# Antibody Fv variants against a Flavobacterium lipocalin-like protein

The target is a lipocalin-like domain-containing protein from Flavobacterium.

Target sequence: MKKIVIVFCILILTASCKSQNEDFTLIGKWKPIESTGSNGANKFTTKIEDGNEITFEKNNIVIDHLNNKGKYEFTGDSLHLVFDKEEFYYFCRTDKRNAKKMSLDPVNAEYQFICDEGCSTIYKKTE

Starting Fv, with heavy (HC) and light (LC) chains each numbered sequentially: VH: QVQLVQSGAEVKKPGASVKVSCKAFGYTFTTYYIHWVRQAPGQGLEWVGWINPNSGDTNYAQKFQGRVTMTRDTSISTAYMELSRLRSDDTAVYYCARSEPLYEKFDIWGQGTMVTVSS VL: DIQMTQSPSSVSASVGDRVTIACRASESIIRYLNWYQQRPGKAPQLLIYAAGYRGSGVPSRFSGSGSGTDFTLTINSLQPEDFATYYCQQDYSSPFTFGGGTKLEIK

This is the structural model for those sequences.
């Protein structure tokens, strides 16, 4: 009589829900909803009503709101976009409690902040 | 003016519970998270947890899980932290602080509430 | 949990000096690093977020740098009001842990 010992390896790997961005993916369609900035004295947030959407596809393809195709690289928090002869560099900060929300913070080609006090465009994932 | 105002100091015996309040002024209470951070006398800062005032969702540091409860009353823009089964090493100043949804940076802090646990 | 290690634990400096404070994370936190100033008897105040952005109203003599595991806070031209304890904090993953603090004393 064989005892089927189902060694239920309870891989306790699955039980812990951390506040990390495990569900985040850049792949999809994103709409800008807010921008933030500073006038040296005060920080401000401006709502964006009809912002230009951007789409990230597999195979490192990025598509702007005019259907221009470019390439992207996304490593850690560093995002690099190339459209024809224009290049854009961002840090991408993710919302750990909402995988459909991110910010893009502009940086220069050396990944240095352009804004000393922060400037961001906040995006909502629509697809 | 944007501020967080906390309830007054508490003295408790071991085994009791304490409930600290944190009232928000000058901003929309439900759009920012409320965090609780404590500081034992002469020591550094320790994160306790957060509450989303809009949904009521919470997240607690593991060492406080089962002893801490964070709640809010949106009608009076007030967050609460309750810590049960107090022991002497819970003696600390308890701060509330707010954060934006994308950053766990604490840009506005309450003045702190001293909780002393002694026999 | 991500451990945050600050050094030095205390430093003495003179008005006008440049001071640097180090913070090291036990694993990469990318740029999810904030700095706070705490004056005696007061609540902490935000100085730096996202490793390099100054908080609202923070003087330009404060700057932050670093990424990954190694971060610094720099105070250029130290002022008497900068006497305080400084804390780093990671906001990469819960629990959002703090460094042990660096006490800055003005000679």
């Amino acid at each position: 009589m064989k005892k089927i010992v189902i060694v239920f390896c309870i891989l306790i790997l699955t039980a812990s829900c951390k506040s990390q961005n495990e569900d985040f993916t850049l792949i999809g369609k994103w709409k800008p909803i807010e921008s933030t900035g500073s006038n040296g004295a005060n920080k401000f947030t401006t709502k964006i009503e009809d912002g230009n959407e951007i789409t990230f596809e597999k195979n490192n393809i990025v598509i702007d709101h005019l259907n221009n195709k470019g390439k992207y690289e996304f490593t850690g928090d560093s995002l690099h976009l190339v459209f024809d002869k224009e290049e854009f560099y961002y840090f991408c900060r993710t919302d750990k409690r909402n995988a459909k929300k991110m910010s893009l913070d502009p940086v220069n080609a050396e990944y240095q902040f352009i804004c000393d006090e922060g400037c961001s465009t906040i995006y909502k994932k629509t697809e | 003016q944007v501020q967080l105002v906390q309830s007054g100091a508490e003295v408790k015996k071991p085994g009791a519970s304490v409930k600290v309040s944190c009232k928000a002024f000058g901003y929309t209470f439900t759009t920012y998270y409320i965090h609780w951070v404590r500081q034992a006398p002469g020591q550094g800062l320790e994160w306790v947890g957060w509450i989303n005032p809009n949904s009521g969702d919470t997240n607690y540091a593991q060492k406080f899980q089962g002893r801490v409860t964070m709640t809010r009353d949106t009608s009076i823009s007030t967050a609460y932290m309750e810590l049960s089964r107090l022991r002497s090493d819970d003696t600390a100043v308890y701060y509330c602080a707010r954060s934006e949804p994308l950053y766990e940076k604490f840009d506005i802090w309450g003045q702190g509430t001293m909780v002393t646990v002694s026999s | 949990d991500i451990q945050m290690t600050q050094s030095p634990s205390s430093v003495s400096a003179s008005v006008g000096d440049r001071v640097t404070i180090a913070c090291r994370a036990s694993e990469s936190i990318i740029r999810y690093l904030n700095w706070y100033q705490q004056r005696p008897g007061k609540a902490p105040q935000l100085l730096i977020y996202a490793a390099g952005y100054r908080g609202s109203g923070v003087p330009s003599r404060f700057s932050g740098s670093g990424s990954g595991t190694d971060f610094t806070l720099t105070i250029n031209s130290l002022q008497p009001e900068d006497f305080a304890t400084y804390y780093c904090q990671q906001d990469y993953s819960s629990p959002f842990t703090f460094g042990g603090g660096t006490k800055l004393e003005i000679k």

The structures and binding effects described here, however plausible, are computed predictions rather than measurements.

## 1. LC G55Y/S93Y

LC Gly55 in CDR-L2 grazes target Lys43, while LC Ser93 in CDR-L3 has no persistent partner. Replacing both with tyrosine is predicted to weaken binding, so the starting Fv remains the current lead. No reliable bound structure emerges. The rings may be hard to accommodate, but neither can be blamed individually.

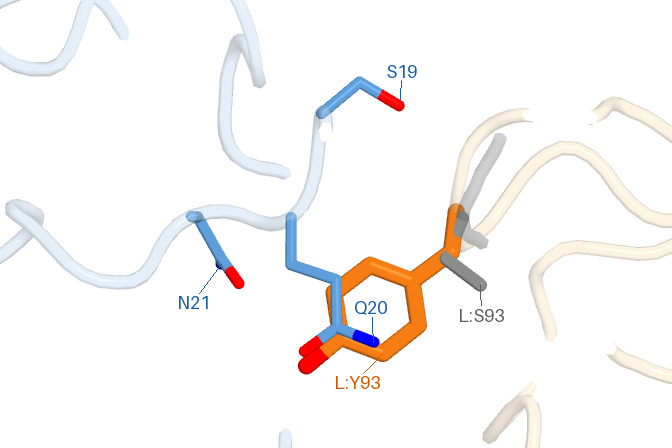
LC S93Y overlaid on the earlier pose near target Ser19, Gln20 and Asn21, with the old side chain gray, the new one orange and target residues blue. Dashes in these pictures mark polar contacts in a single prediction; the discussion ignores those that don't recur across predictions.

## 2. LC S56V

LC Ser56 in CDR-L2 lies just within reach of target Ala41 and Lys43. The calculation disfavors valine here, and the current lead stands. The substitution trades a hydroxyl for a branched, nonpolar side chain, but the Fv's placement is too uncertain for contacts to explain the loss.

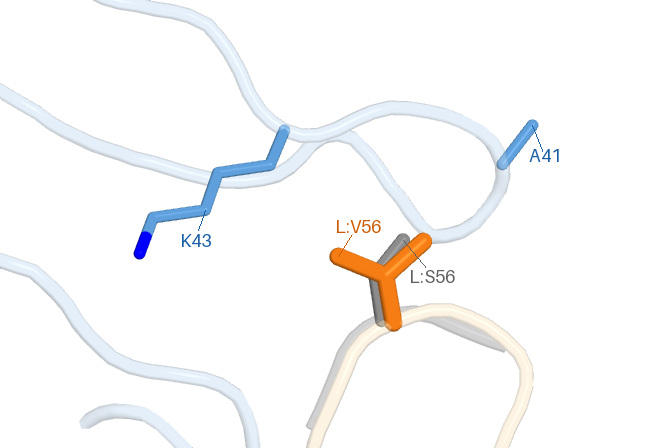
LC S56V beside target Ala41 and Lys43.

## 3. LC G52Y

LC Gly52, also in CDR-L2, makes only glancing contact with target Phe113 and Asp116. With tyrosine, predicted affinity increases greatly, and this design becomes the current lead.

The new ring rests against target Phe113, and the residue hydrogen-bonds to Asp116 in the same loop. Tyrosine probably suits this spot because it offers both an aromatic face and a polar tip where glycine has no side chain. Elsewhere, LC Arg31 now meets target Phe113, and LC Tyr92 meets target Lys96.

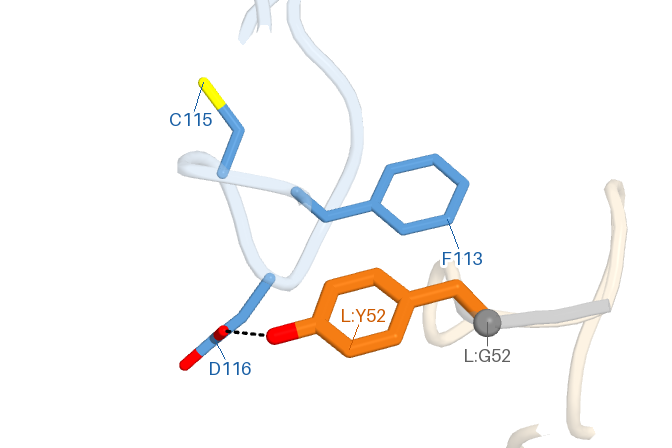
LC G52Y with target Phe113, Cys115 and Asp116.

## 4. LC Y53F

Next door, LC Tyr53 hydrogen-bonds to target Asp105 and nestles among target Asp105, Phe113, Cys115, Glu117 and Gly118. Removing its hydroxyl is predicted to destabilize the complex severely, so tyrosine stays.

Phenylalanine keeps most of the packing but loses the hydrogen bond and the target Cys115 contact. The backbone bond between LC Arg54 and target Asp116 also goes, although HC Tyr103 gains a bond to target Ser103. The hydroxyl likely holds CDR-L2 in register by donating to the target carboxylate.

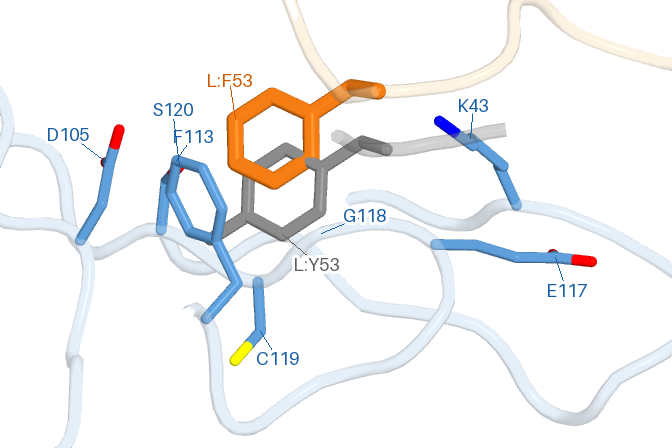
LC Y53F among target residues including Asp105, Phe113, Glu117 and Gly118.

## 5. HC P101W / LC Y52D

HC Pro101 in CDR-H3 brushes target Asp95, Arg97 and Lys101, while LC Tyr52 engages target Phe113 and Asp116. Predicted affinity decreases sharply with tryptophan and aspartate in their places, and neither is kept.

The complex cannot be modelled with confidence. Aspartate removes a useful ring and would put negative charge near target Asp116, while tryptophan may crowd CDR-H3. Their effects cannot be separated here.

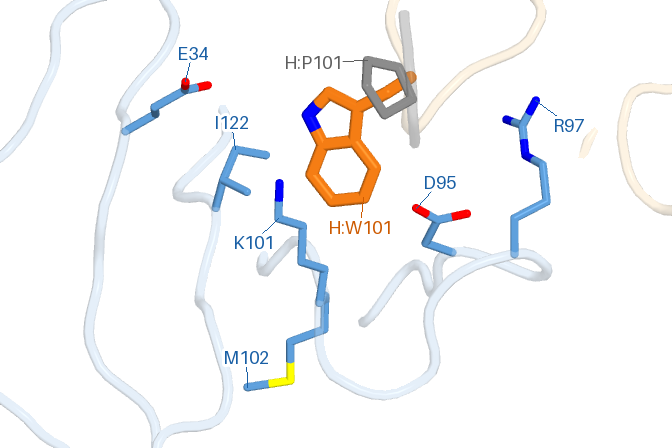
HC P101W near target residues including Asp95, Arg97 and Lys101.

## 6. LC S94D

LC Ser94 in CDR-L3 makes no lasting contact with the target. Aspartate is predicted to strengthen binding and joins LC G52Y in the current lead.

The new residue has no consistent partner either, but HC Tyr103 gains packing against target Ser103 and hydrogen bonds to target Ser103 and Asp105. Local contacts do not explain the gain; longer-range attraction to target Lys96 and Arg97 is one possibility.

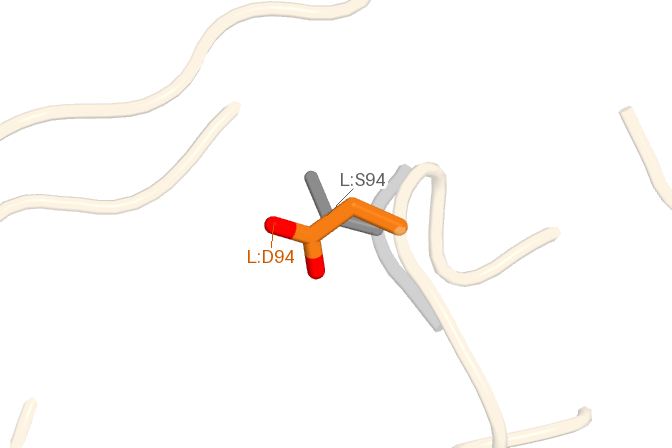
LC S94D, with no target residue near enough to draw.

## 7. LC Y49F/Y52N

Framework residue LC Tyr49 hydrogen-bonds to target Lys43 and the backbone of target Glu117, and LC Tyr52 contacts target Phe113 and Asp116. The pair of substitutions is strongly disfavored by the calculation and is dropped.

No dependable binding mode appears. Phenylalanine lacks the bonding hydroxyl, and asparagine cannot supply an aromatic face, so either change could contribute.

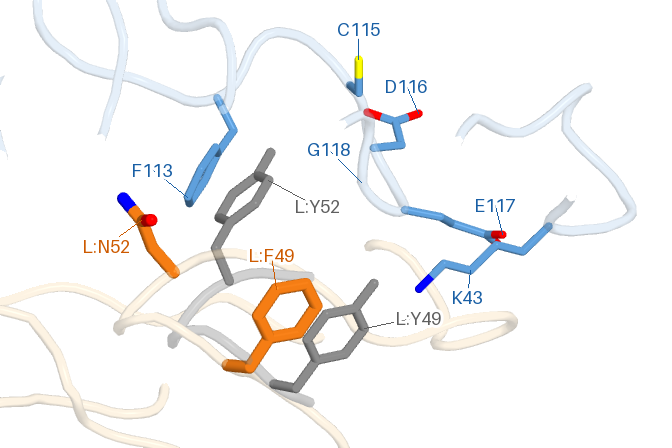
LC Y49F/Y52N with target residues including Lys43, Phe113, Asp116 and Glu117.

## 8. LC Y32I/R54E

LC Tyr32 in CDR-L1 lies against target Arg93 and hydrogen-bonds to the target Thr94 backbone. LC Arg54 in CDR-L2 pairs backbone to backbone with target Asp116 and forms salt bridges with target Asp116 and Glu117. This design is predicted to weaken binding substantially, leaving the current lead in place.

Its bound geometry is unresolved. Glutamate facing an acidic loop is a plausible source of repulsion, though the branched isoleucine may also fit poorly.

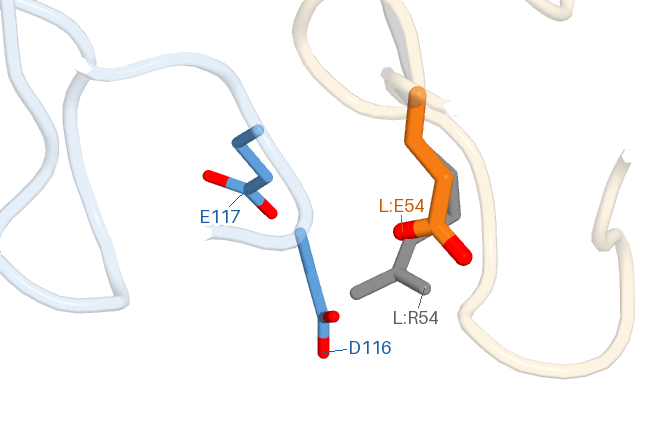
LC R54E superimposed on the earlier pose, beside target Asp116 and Glu117.

## 9. LC R54K

Here LC Arg54, the partner of target Asp116 and Glu117, becomes another positive residue. Predicted affinity is essentially unchanged, and the current lead keeps arginine.

Lysine preserves the backbone hydrogen bond but not the salt bridges, and HC Glu100 comes close to the similarly charged target Glu34. The bridges therefore seem dispensable, at least while the backbone pairing and positive charge remain.

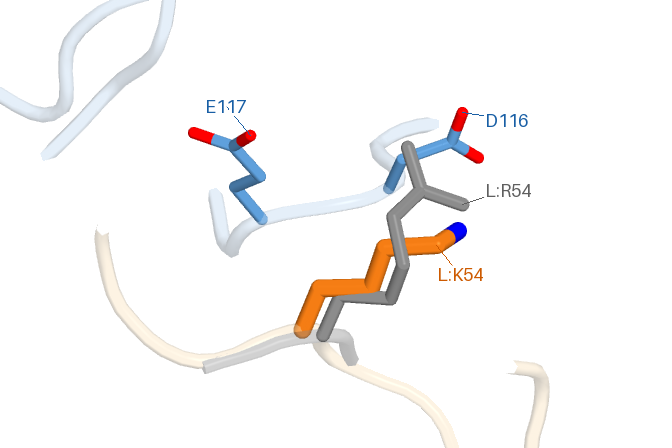
LC R54K with target Asp116 and Glu117.

## 10. HC Y33D

HC Tyr33 in CDR-H1 leans on target Arg97. The calculation is about indifferent to aspartate here, so the substitution is not carried forward.

HC Asp33 still touches that arginine and adds a salt bridge to it, while target Lys96 gains a bridge to LC Asp94 and packing with LC Phe96. These gains may be offset by the lost aromatic surface and the cost of stripping water from charges.

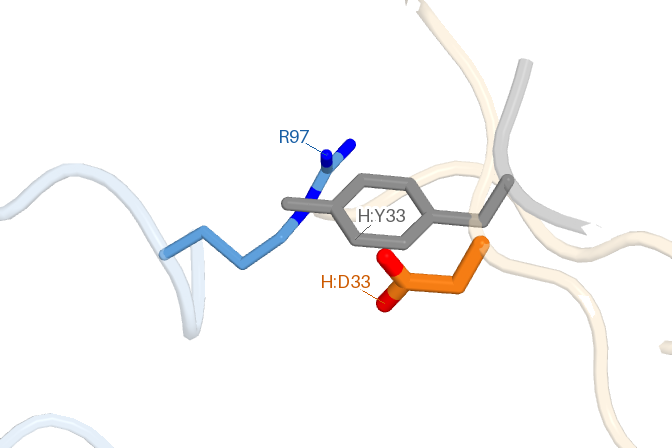
HC Y33D next to target Arg97.

## 11. LC Y53H

LC Tyr53, bonded to target Asp105 and seated against the target loop from Phe113 to Gly118, now becomes histidine. A large decrease in predicted affinity follows, and tyrosine is retained.

The smaller ring touches only target Phe113 and Gly118. HC Tyr103 also loses contact with target Ser103 and its bond to target Ser120, and LC Arg31 leaves target Phe113. Histidine is probably too short to reach target Asp105; together with design 4, this suggests a need for both ring and hydroxyl.

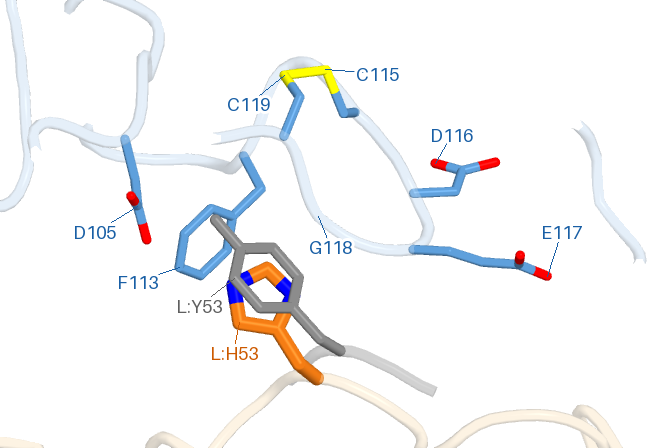
LC Y53H among target residues including Asp105, Phe113, Cys115 and Gly118.

## 12. HC P101D/L102I

In CDR-H3, HC Pro101 skims target Asp95. HC Leu102 makes a backbone hydrogen bond to target Arg93 and sits against target Thr94, Asp95, Lys101, Met102 and Ile122. Together the substitutions are predicted to stabilize the complex, and both enter the current lead.

HC Asp101 forms a salt bridge with target Lys101, despite lying against the acidic target Asp95. HC Ile102 loses the backbone bond but extends its packing to target Arg93 and Ser103. Target Lys96 gains a salt bridge with HC Glu104 and a backbone hydrogen bond with LC Asp91, and LC Asp94 now pairs with target Arg97.

Better charge pairing and broader packing plausibly outweigh the lost hydrogen bonds, which include HC Tyr103 to target Ser120 and LC Tyr32 to target Thr94. Neither substitution can be credited alone.

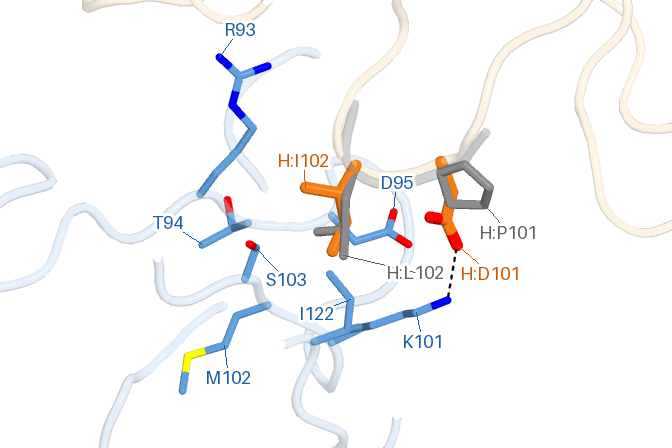
HC P101D/L102I with target residues including Arg93, Asp95, Lys101, Met102 and Ile122.

## 13. LC Y52D/D91A

LC Tyr52 contacts target Phe113 and Asp116, while LC Asp91 in CDR-L3 makes a salt bridge with target Arg93 and a backbone bond to target Lys96. The calculation heavily disfavors this combination, and the current lead is unchanged.

There is no trustworthy structure to inspect. LC Y52D is shared with design 5, which makes it suspect, but alanine also removes a charge partner for target Arg93.

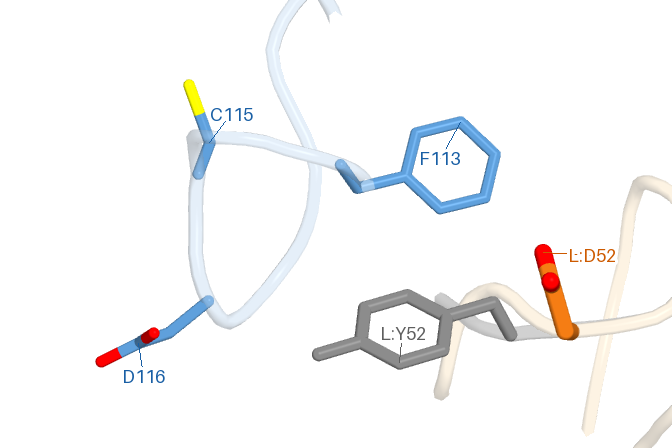
LC Y52D near target Phe113, Cys115 and Asp116.

## 14. LC Y53R/R54Y

This design swaps LC Tyr53, which bonds to target Asp105, with LC Arg54, which pairs with target Asp116 and Glu117. The exchange is predicted to weaken binding greatly and is not kept.

LC Arg53 touches only target Phe113, and LC Tyr54 finds no stable partner. Other losses include the bond from LC Tyr52 to target Asp116, although CDR-L1 gains contacts with target Gly76 and Thr94. With composition unchanged, the exact placement of ring and charge appears to be what matters.

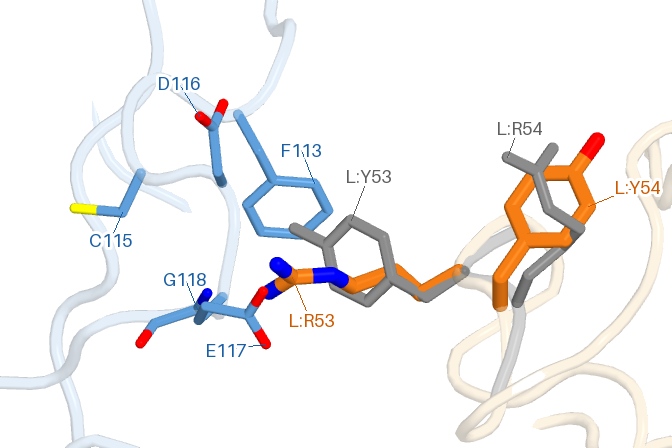
LC Y53R/R54Y, with the earlier binder overlaid on the new pose, near target Phe113 and Cys115 through Gly118.

## 15. LC Y32Q

In the current lead, LC Tyr32 simply rests on target Arg93. Glutamine leaves predicted affinity about the same and is not adopted. It maintains that contact, although LC Tyr53 loses its packing against target Asp105. An aromatic ring seems optional at LC position 32.

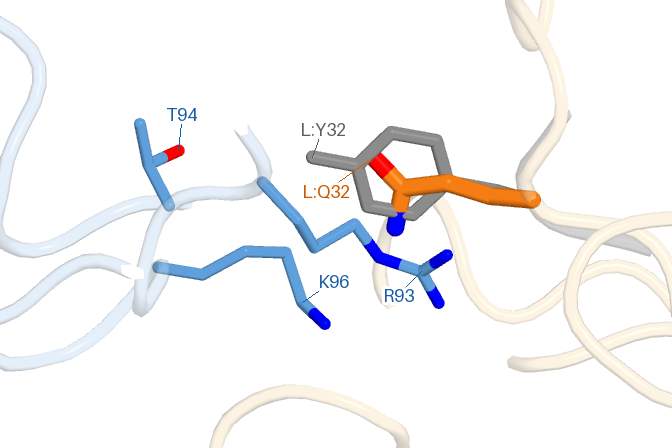
LC Y32Q with target Arg93, Thr94 and Lys96.

## What the predictions favor

The best design overall is design 12, which carries HC P101D/L102I and LC G52Y/S94D. Its interface is confidently modelled, and its predicted affinity is far above that of the starting Fv.

Final sequence: VH: QVQLVQSGAEVKKPGASVKVSCKAFGYTFTTYYIHWVRQAPGQGLEWVGWINPNSGDTNYAQKFQGRVTMTRDTSISTAYMELSRLRSDDTAVYYCARSEDIYEKFDIWGQGTMVTVSS VL: DIQMTQSPSSVSASVGDRVTIACRASESIIRYLNWYQQRPGKAPQLLIYAAYYRGSGVPSRFSGSGSGTDFTLTINSLQPEDFATYYCQQDYSDPFTFGGGTKLEIK

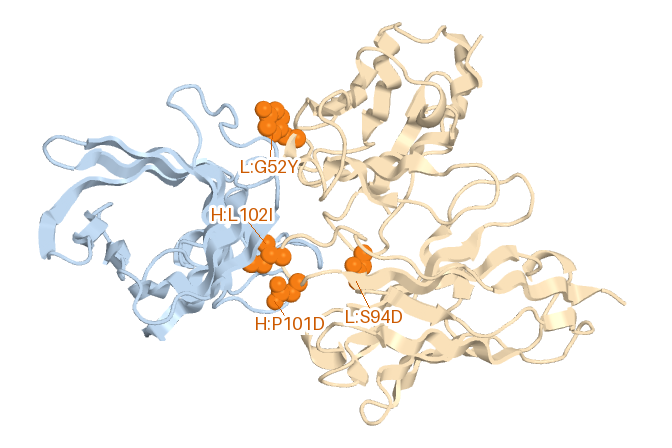
The whole final complex, with the target pale blue, the binder pale orange and side chains that differ from the start as orange spheres.

The clearest predicted preference is for adjacent tyrosines in CDR-L2: LC Tyr52 against target Phe113 and Asp116, and LC Tyr53 reaching target Asp105 with its hydroxyl. Beside them, LC position 54 accepts arginine or lysine, each keeping the backbone bond to the acidic target loop.

Around target Arg93, Lys96, Arg97 and Lys101, the predictions favor acidic partners, supplied by HC Asp101 and Glu104 and LC Asp91 and Asp94. HC Ile102, favored together with HC Asp101, provides nonpolar packing against the target strands. An extra salt bridge is no guarantee of improvement, as HC Y33D shows, and LC position 32 tolerates glutamine.

The calculations argue against replacing LC Tyr53, even with another aromatic, and against valine at LC position 56. On the less direct evidence of paired substitutions, they also discourage reversing the charge of LC Arg54, removing the LC Tyr49 hydroxyl or LC Asp91 carboxylate, and adding large rings at HC position 101 or LC positions 55 and 93.